Swapping residues in a nanobody against an archaeal ACT domain-containing protein

The target was an ACT domain-containing protein from Archaea: MGMVESYRATIEWVGPAKLGTILLSAASRPGCSANLIETGGEVRLIVTIEDESIQSLRDTVDDLMVALADIEENDQ

The binder started as this nanobody, numbered sequentially along its chain: QLQLVESGGGLVQAGGSLRLSCTASGSMGTAGWFRQGPGKEREFVAVISRSGSMTYYVDSVKGRFTISRDNAKNTLYLQMNSLKSEDTAVYYCAAREPGSREWDYWGKGTRVTVSS

Modelled complex:
Amino acid sequence: MGMVESYRATIEWVGPAKLGTILLSAASRPGCSANLIETGGEVRLIVTIEDESIQSLRDTVDDLMVALADIEENDQ
Amino acid sequence: QLQLVESGGGLVQAGGSLRLSCTASGSMGTAGWFRQGPGKEREFVAVISRSGSMTYYVDSVKGRFTISRDNAKNTLYLQMNSLKSEDTAVYYCAAREPGSREWDYWGKGTRVTVSS
């Protein structure tokens, strides 16, 4: 009997569709599930991370937040 | 040196609501709420990017807690609804300098106790 550990985190971002597509690509990593949803002229990016370790989950979320924030700040 | 001061903690019955505030002495980069329950390690609860466009919640609070910020007031908020006994903890405000990869600044915490 295989059980997925109960540690899960979700990152949400809302913004322009062009940037959303770039962020979706960057968030497409092992252990992460990413989706874009169109909402009223913007898109919502939802990234779900699952991990067997709460510390590992925290590290992954921190890394993603930094990476995605860097992309957002450099978008021109 | 950025200083962070939390407020809004207290005693509340299960199913109730509380709103935590964290006022910073200056601008914050990525900011968030962490908590430490009795006998447990500190864990993240919710994080919000500098612009407010990106948010993150641990699943145990998603749908019940809402993180927000007001950059004009250098203030971070956590709206906590449908509180459960397992939410009992000291809640800490934390922030990064813009561009930092470290949680550089921490408040002293505000205690939240959820009773049945």

All the structures here, and every gain, loss or tie in binding, were computed rather than measured.

For the Arg96Asn variant, predicted binding was about on par with the starting design's. Neither nanobody could be placed on the target with confidence, so there were no reliable contacts to compare for the long, charged arginine and the shorter, neutral asparagine. The starting design remained the current lead.

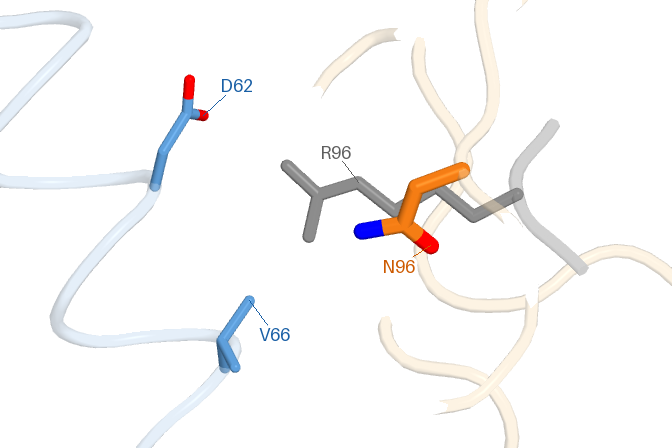
Arg96Asn, with the old side chain in gray, the new one in orange, and target residues Asp62 and Val66 in blue. These views use one predicted model apiece and draw its polar contacts as dashes; the description keeps to bonds found in a majority of the models.

Two swaps were then made together, Met54His + Thr55Ile, and the computed outcome was a decline in binding. One made a greasy side chain more polar, and the other did the reverse. With no dependable pose before or after, the decline could not be traced to either, and both were dropped.

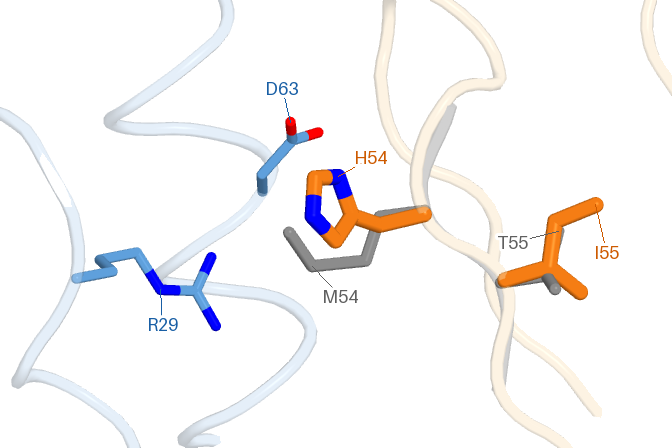
Met54His + Thr55Ile, with the old binder laid onto the new pose and target residues Arg29 and Asp63 drawn.

The binder with Ser49Asn was expected to bind less avidly than the current lead. Asparagine is polar like serine, though somewhat larger. The nanobody's position on the target was still uncertain, so contacts offered no explanation.

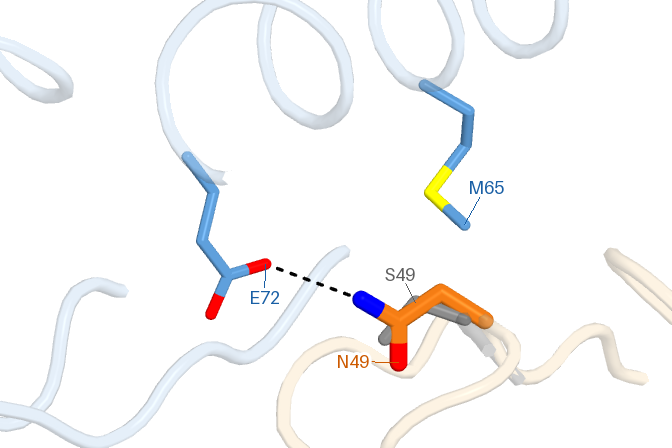
Ser49Asn, shown with the target's Met65 and Glu72.

The Arg50Trp + Arg96Gln variant's predicted affinity decreased. The pair removed two positive charges from a binder facing an acidic target, which may have mattered, but again there was no trustworthy pose to check that against. The starting design stayed in place.

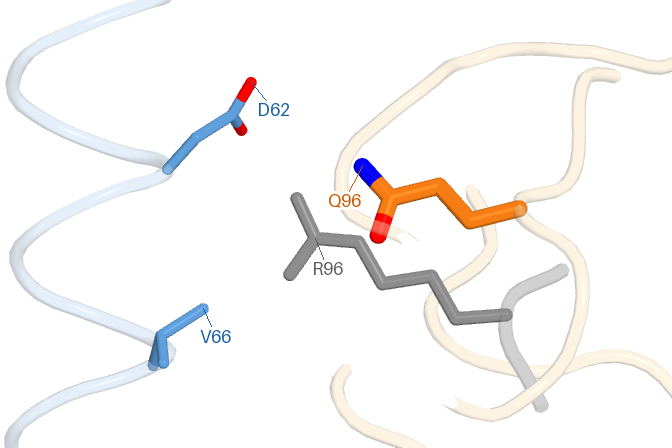
The Arg96Gln swap, shown with the target's Asp62 and Val66.

For the Ser53Lys variant, modelled binding was stronger than the current lead's. The nanobody now settled into a confident pose, in which the backbone of its Lys53 hydrogen-bonded to the backbone of Val14, on a strand of the target. Serine has the same backbone groups, so that bond alone did not explain the preference for lysine. Its long, positively charged side chain may have suited the acidic surface nearby. This variant became the current lead.

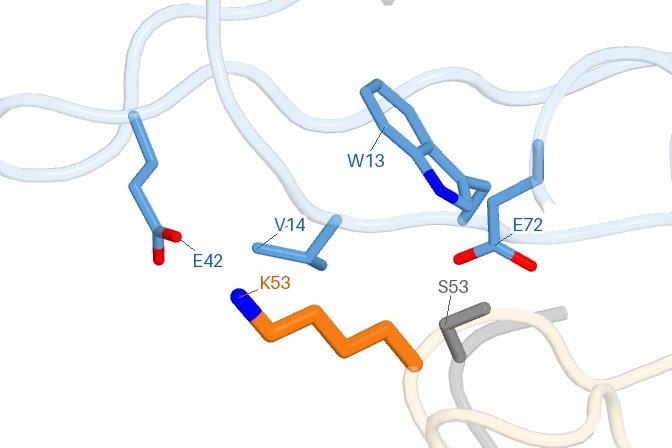
Ser53Lys, with target residues Trp13, Val14, Glu42 and Glu72.

Next came Ser49Arg, and the predicted result was a steep decline in binding. The binder's Ser49 had only grazed Glu72, on a target helix, and with arginine there the pose became uncertain. An arginine near a glutamate can look like an easy salt bridge, but it needs room to form one, and this spot may have had too little.

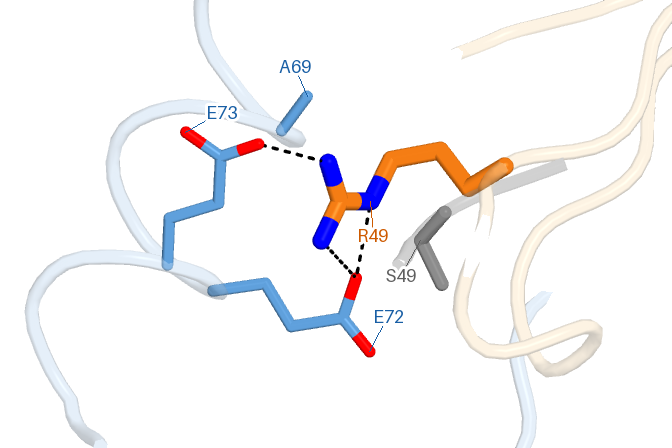
Ser49Arg, with target residues Ala69, Glu72 and Glu73.

The binder with Ser49Tyr + Gly99Asn was predicted to bind far less avidly than the current lead. Beforehand, Ser49 had brushed the target's Glu72 and Gly99 had made no lasting contact. Afterward, there was no reliable pose. Crowding at position 49 would fit the arginine result, although replacing a glycine can also restrict a loop's shape, and the two effects could not be separated.

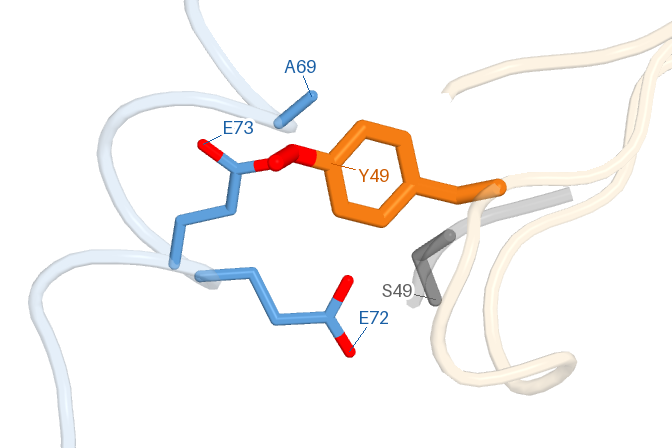
The Ser49Tyr swap, shown with the target's Ala69, Glu72 and Glu73.

The Lys53Trp variant's computed affinity decreased. The well-defined pose was lost, along with any evidence for the backbone bond to the target's Val14. Simply being larger than serine was apparently not enough at position 53, which pointed to lysine's charge or flexibility as the useful feature. Lys53 was kept.

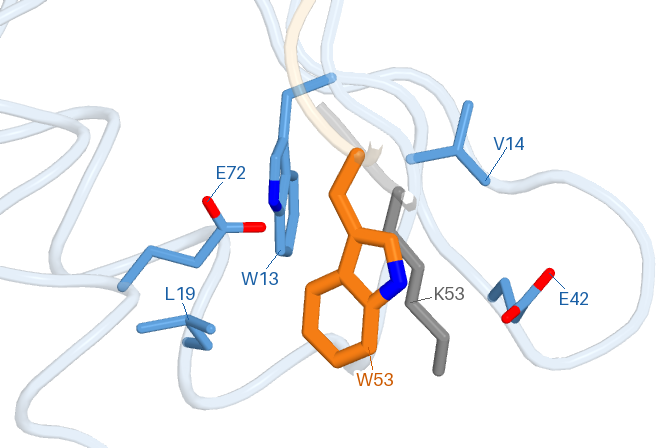
Lys53Trp, with target residues Trp13, Val14, Leu19, Glu42 and Glu72.

For the Tyr56Val variant, binding was expected to be far stronger than the current lead's. Tyrosine had rested against the target's Ile11 and Met65. Valine kept both and added Val61, sitting in a hydrophobic patch where a target strand meets a helix. Elsewhere, the binder's Phe44 also reached Val61, its Asp59 formed a backbone hydrogen bond with the target's Arg8, and its Lys62 settled against the target's Thr10. A plausible reading is that the compact, branched valine fitted the patch better than a bulky ring and let the surrounding surfaces close up. The current lead now carried Ser53Lys + Tyr56Val.

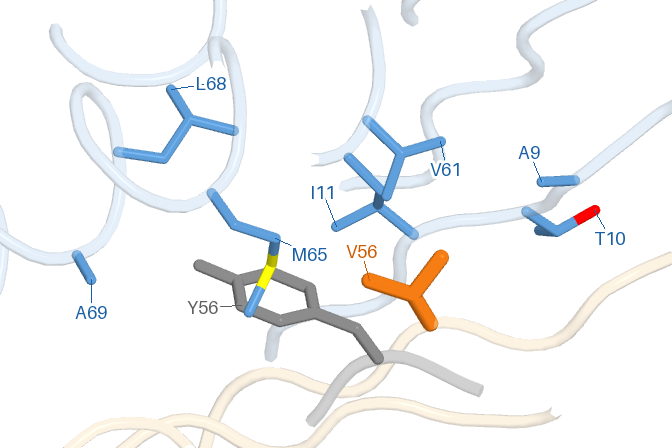
Tyr56Val, with target residues including Thr10, Ile11, Val61 and Met65.

The binder was then given Val56Tyr + Arg96Gln, and modelled binding fell sharply. The restored tyrosine touched the same target residues as valine, but the binder's Phe44 came away from the target's Val61, and its Asp59 lost a hydrogen bond to the target's Thr10. Meanwhile, Arg96 had formed a salt bridge with the target's Asp62, which glutamine hardly reached. The previous variant made the return of tyrosine a likely cause, though the lost bridge could have contributed.

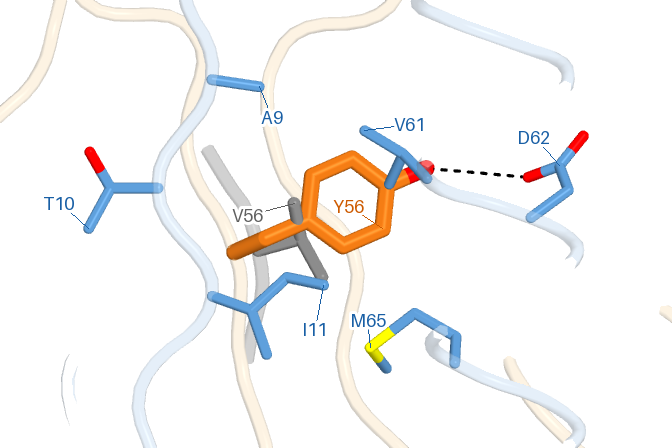
The Val56Tyr swap, with target residues including Ile11, Val61, Asp62 and Met65.

The binder with Met54Phe + Arg96Gln was predicted to bind more avidly than the current lead. Met54 had lain against the target's Ile11, Trp13, Met65 and Leu68. Phenylalanine gave up Ile11, kept the others, and extended to Leu23, Ala69 and Glu72, as might be expected of a broad ring filling a mostly hydrophobic pocket. Gln96 again gave up the salt bridge to the target's Asp62, but the binder's Trp103 now packed against that residue. The hydrogen bond from the binder's Asp59 to the target's Thr10 was lost.

Better filling of the pocket was an appealing explanation, but the swaps arrived together, so neither could take sole credit. Both were carried into the current lead.

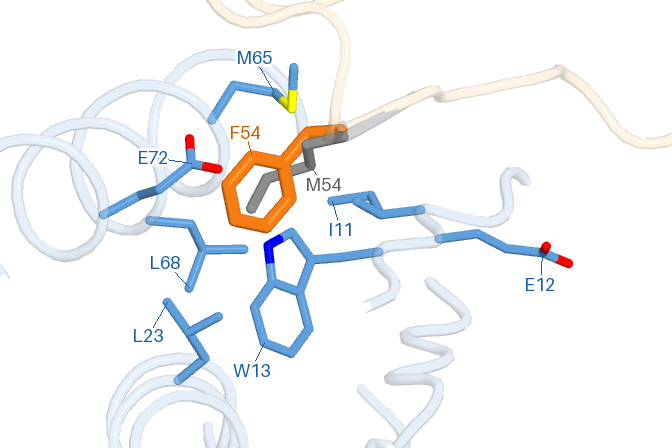
The Met54Phe swap, with target residues including Trp13, Leu23, Met65, Leu68 and Glu72.

The Lys53Tyr variant's predicted affinity went down. Both side chains leaned on the target's Glu72, and the binder's Asp59 even regained its hydrogen bond to the target's Thr10, so the contacts did not account for the drop. As with tryptophan, an uncharged ring may have been a poorer neighbor for glutamate than a flexible, positive lysine.

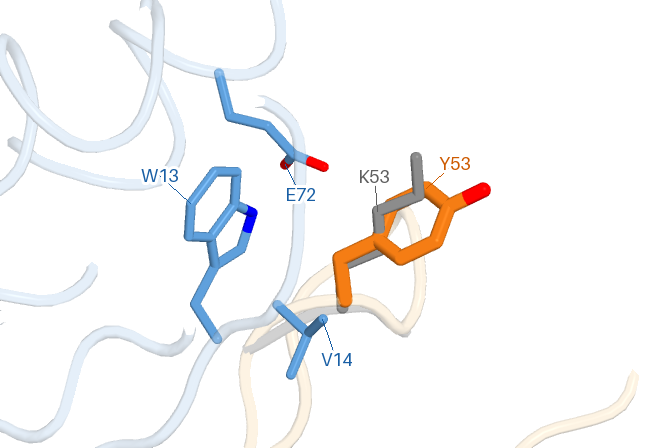
Lys53Tyr, shown with the target's Trp13, Val14 and Glu72.

For the Ser49Asp + Phe54Asn variant, computed binding was far weaker than the current lead's. Ser49 had been in light contact with the target's Met65, and Phe54 had occupied the pocket around Trp13 and Leu68. The new binder could not be placed with confidence. Either swap could have been responsible: asparagine is small and polar for a greasy pocket, and aspartate brought a negative charge toward an already acidic helix.

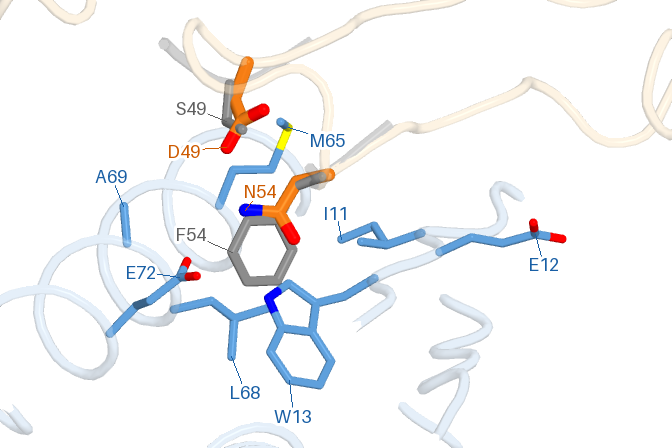
Ser49Asp + Phe54Asn, with target residues including Trp13, Met65, Leu68 and Glu72.

Another pair of swaps, Lys53Thr + Phe54Met, brought a predicted decline in binding. Threonine hydrogen-bonded to the target's Glu72, where lysine had packed against it. Methionine recovered the target's Ile11 but no longer reached Leu23, Ala69 or Glu72. The binder also lost the hydrogen bond from its Ser51 to Glu72 and the salt bridge from its Lys62 to the target's Glu12. Threonine's new bond seemingly did not make up for these losses, and the current lead was unchanged.

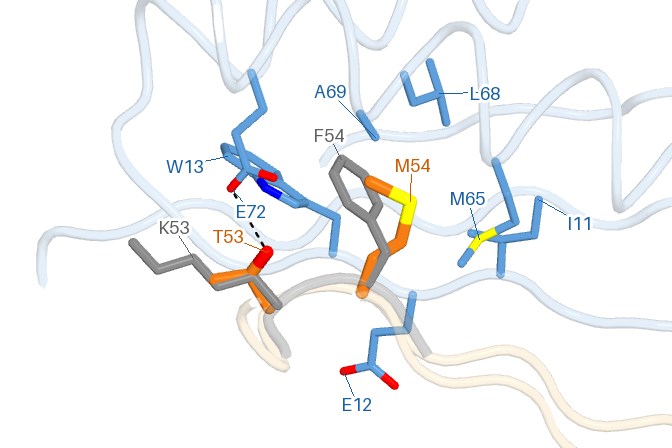
Lys53Thr + Phe54Met, with target residues including Ile11, Glu12, Trp13, Ala69 and Glu72.

The binder with Thr30Arg + Arg50Trp was expected to hold the target less tightly than the current lead. Thr30 had only skimmed the target's Met65, whereas arginine lay against both Met65 and Val66. At position 50, a faint contact with the target's Glu73 gave way to a tryptophan with no consistent partner. The binder's Asp59 regained its bond to the target's Thr10. The added contacts did not explain a decline, but removing a positive charge near Glu73, or leaving a large ring with nothing to pack against, might have outweighed them.

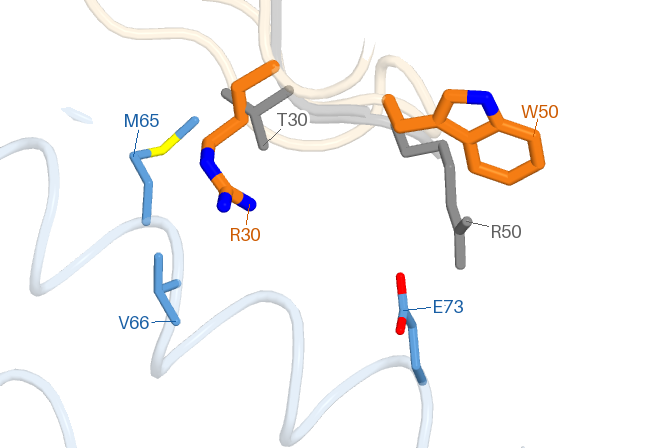
Thr30Arg + Arg50Trp, shown with the target's Met65, Val66 and Glu73.

The Val56Gly variant's modelled affinity decreased. Valine had nestled among the target's Ile11, Val61 and Met65, while glycine made only glancing contact with Thr10 and Ile11. The binder's Val47 picked up Met65, but its Phe44 lost the target's Ala9 and Leu57. Taken with the tyrosine result, this suggested that position 56 had a preferred size, with a ring too bulky and glycine leaving the patch unfilled. Val56 stayed.

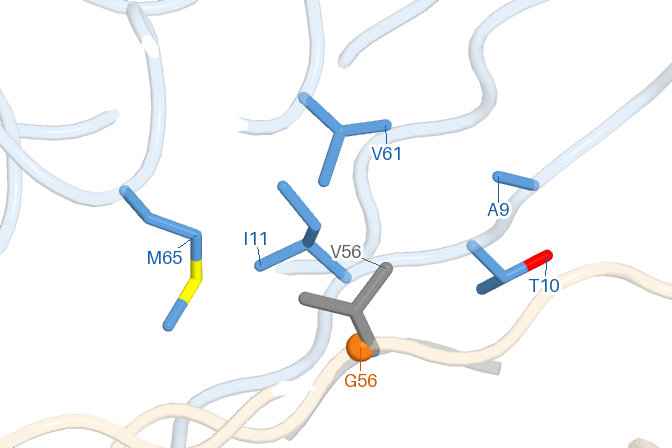
Val56Gly, with target residues Ala9, Thr10, Ile11, Val61 and Met65.

For the Thr55Tyr variant, predicted binding was weaker than the current lead's. Tyrosine preserved threonine's backbone hydrogen bond with the target's Glu12, and added packing and further hydrogen bonding to the same residue. Nothing in those contacts explained the loss. One possibility is that threonine, which branches close to the backbone, better supported the extended shape needed to pair with a target strand.

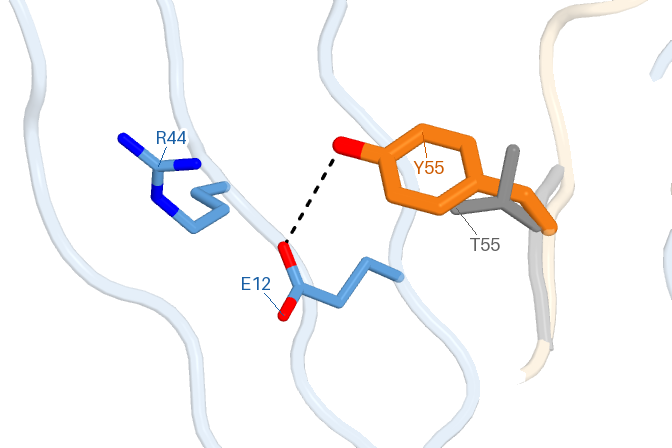
Thr55Tyr, shown with the target's Glu12 and Arg44.

The swaps Ser51Asn + Phe54Met were made together, and the computed outcome was a decline in binding. Asparagine kept serine's hydrogen bond to the target's Glu72. Methionine once more traded the target's Leu23, Ala69 and Glu72 for Ile11, and the binder's Trp103 lost both its packing and its hydrogen bond with the target's Asp62. Both variants that restored methionine had now fared worse, consistent with a preference for phenylalanine, although each had carried a second swap.

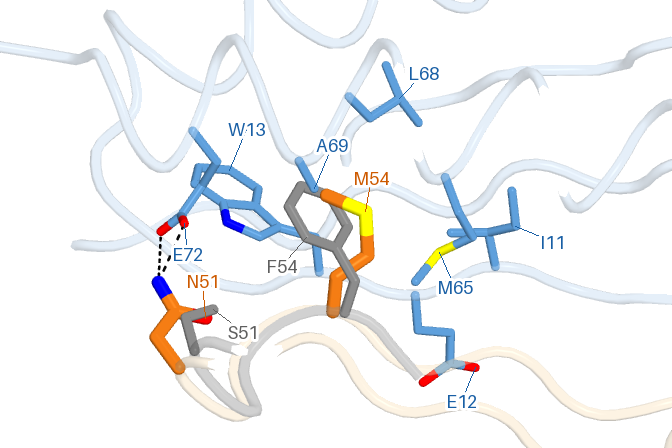
Ser51Asn + Phe54Met, with target residues including Ile11, Trp13, Leu68, Ala69 and Glu72.

The binder with Arg50Pro + Phe54Tyr was predicted to bind far less avidly than the current lead. Arg50 had scarcely touched the target's Glu73, while Phe54 had been closely surrounded in its pocket. After the swaps, no dependable pose remained. Tyrosine's hydroxyl may have been costly to bury among hydrophobic residues, or proline may have distorted the loop leading into positions 51 to 54. Neither swap was kept.

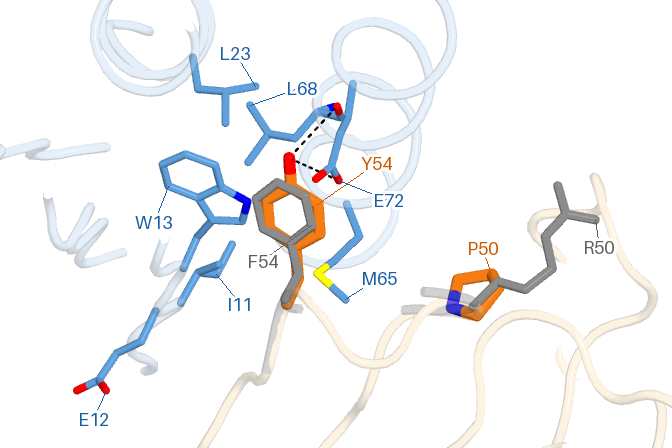
Arg50Pro + Phe54Tyr, with target residues including Trp13, Leu23, Met65, Leu68 and Glu72.

The best design overall carried Ser53Lys + Met54Phe + Tyr56Val + Arg96Gln. Its predicted binding was far better than the starting nanobody's, and its interface was modelled with confidence. Its sequence was: QLQLVESGGGLVQAGGSLRLSCTASGSMGTAGWFRQGPGKEREFVAVISRSGKFTVYVDSVKGRFTISRDNAKNTLYLQMNSLKSEDTAVYYCAAQEPGSREWDYWGKGTRVTVSS

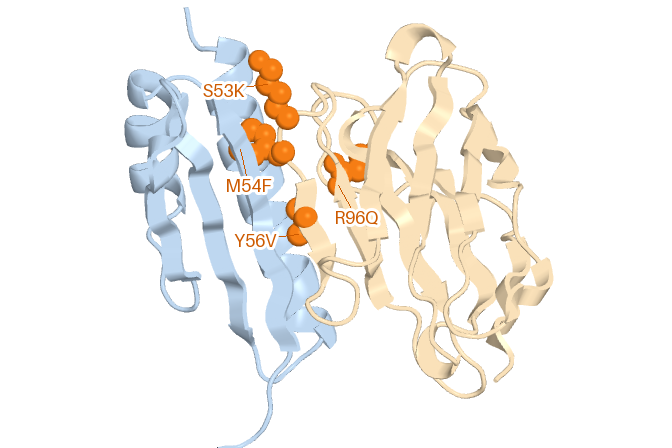
The whole final complex, with the target in pale blue, the binder in pale orange, and the side chains that differ from the start as orange spheres.

Against this target, the predictions favored a binder that paired with a strand and filled the hydrophobic surface between that strand and the neighboring helix. The binder's Thr55, Tyr57 and Asp59 made backbone hydrogen bonds with the target's Glu12, Thr10 and Arg8, respectively. Position 56 did best with a compact hydrophobic side chain, valine, against the target's Ile11, Val61 and Met65. Position 54 appeared to prefer a nonpolar ring, phenylalanine, in the pocket lined by the target's Trp13, Leu23, Met65 and Leu68, though it was never changed alone. The binder's Phe44 extended this packing toward the target's Ala9 and Leu57.

Around that core, the predictions favored polar and charged partners. Lysine was the best residue tried at position 53, beside the target's Glu72, which also took a hydrogen bond from the binder's Ser51. The binder's Asp59, Lys62 and Arg101 formed salt bridges with the target's Arg8, Glu12 and Asp63, and its Trp103 engaged Asp62, although none of those four was varied. The salt bridge from Arg96 was dispensable, at least alongside Phe54.

The predictions argued against aromatic rings at binder positions 53 and 55, and against either tyrosine or glycine at 56. They also disfavored every variant that enlarged Ser49, replaced Arg50 or put a polar group at 54, with the caveat that the last two were seen only in paired swaps. Several variants gained contacts and still lost predicted affinity, so a side chain's fit in size and chemistry seemed a better guide than how much of the target it touched.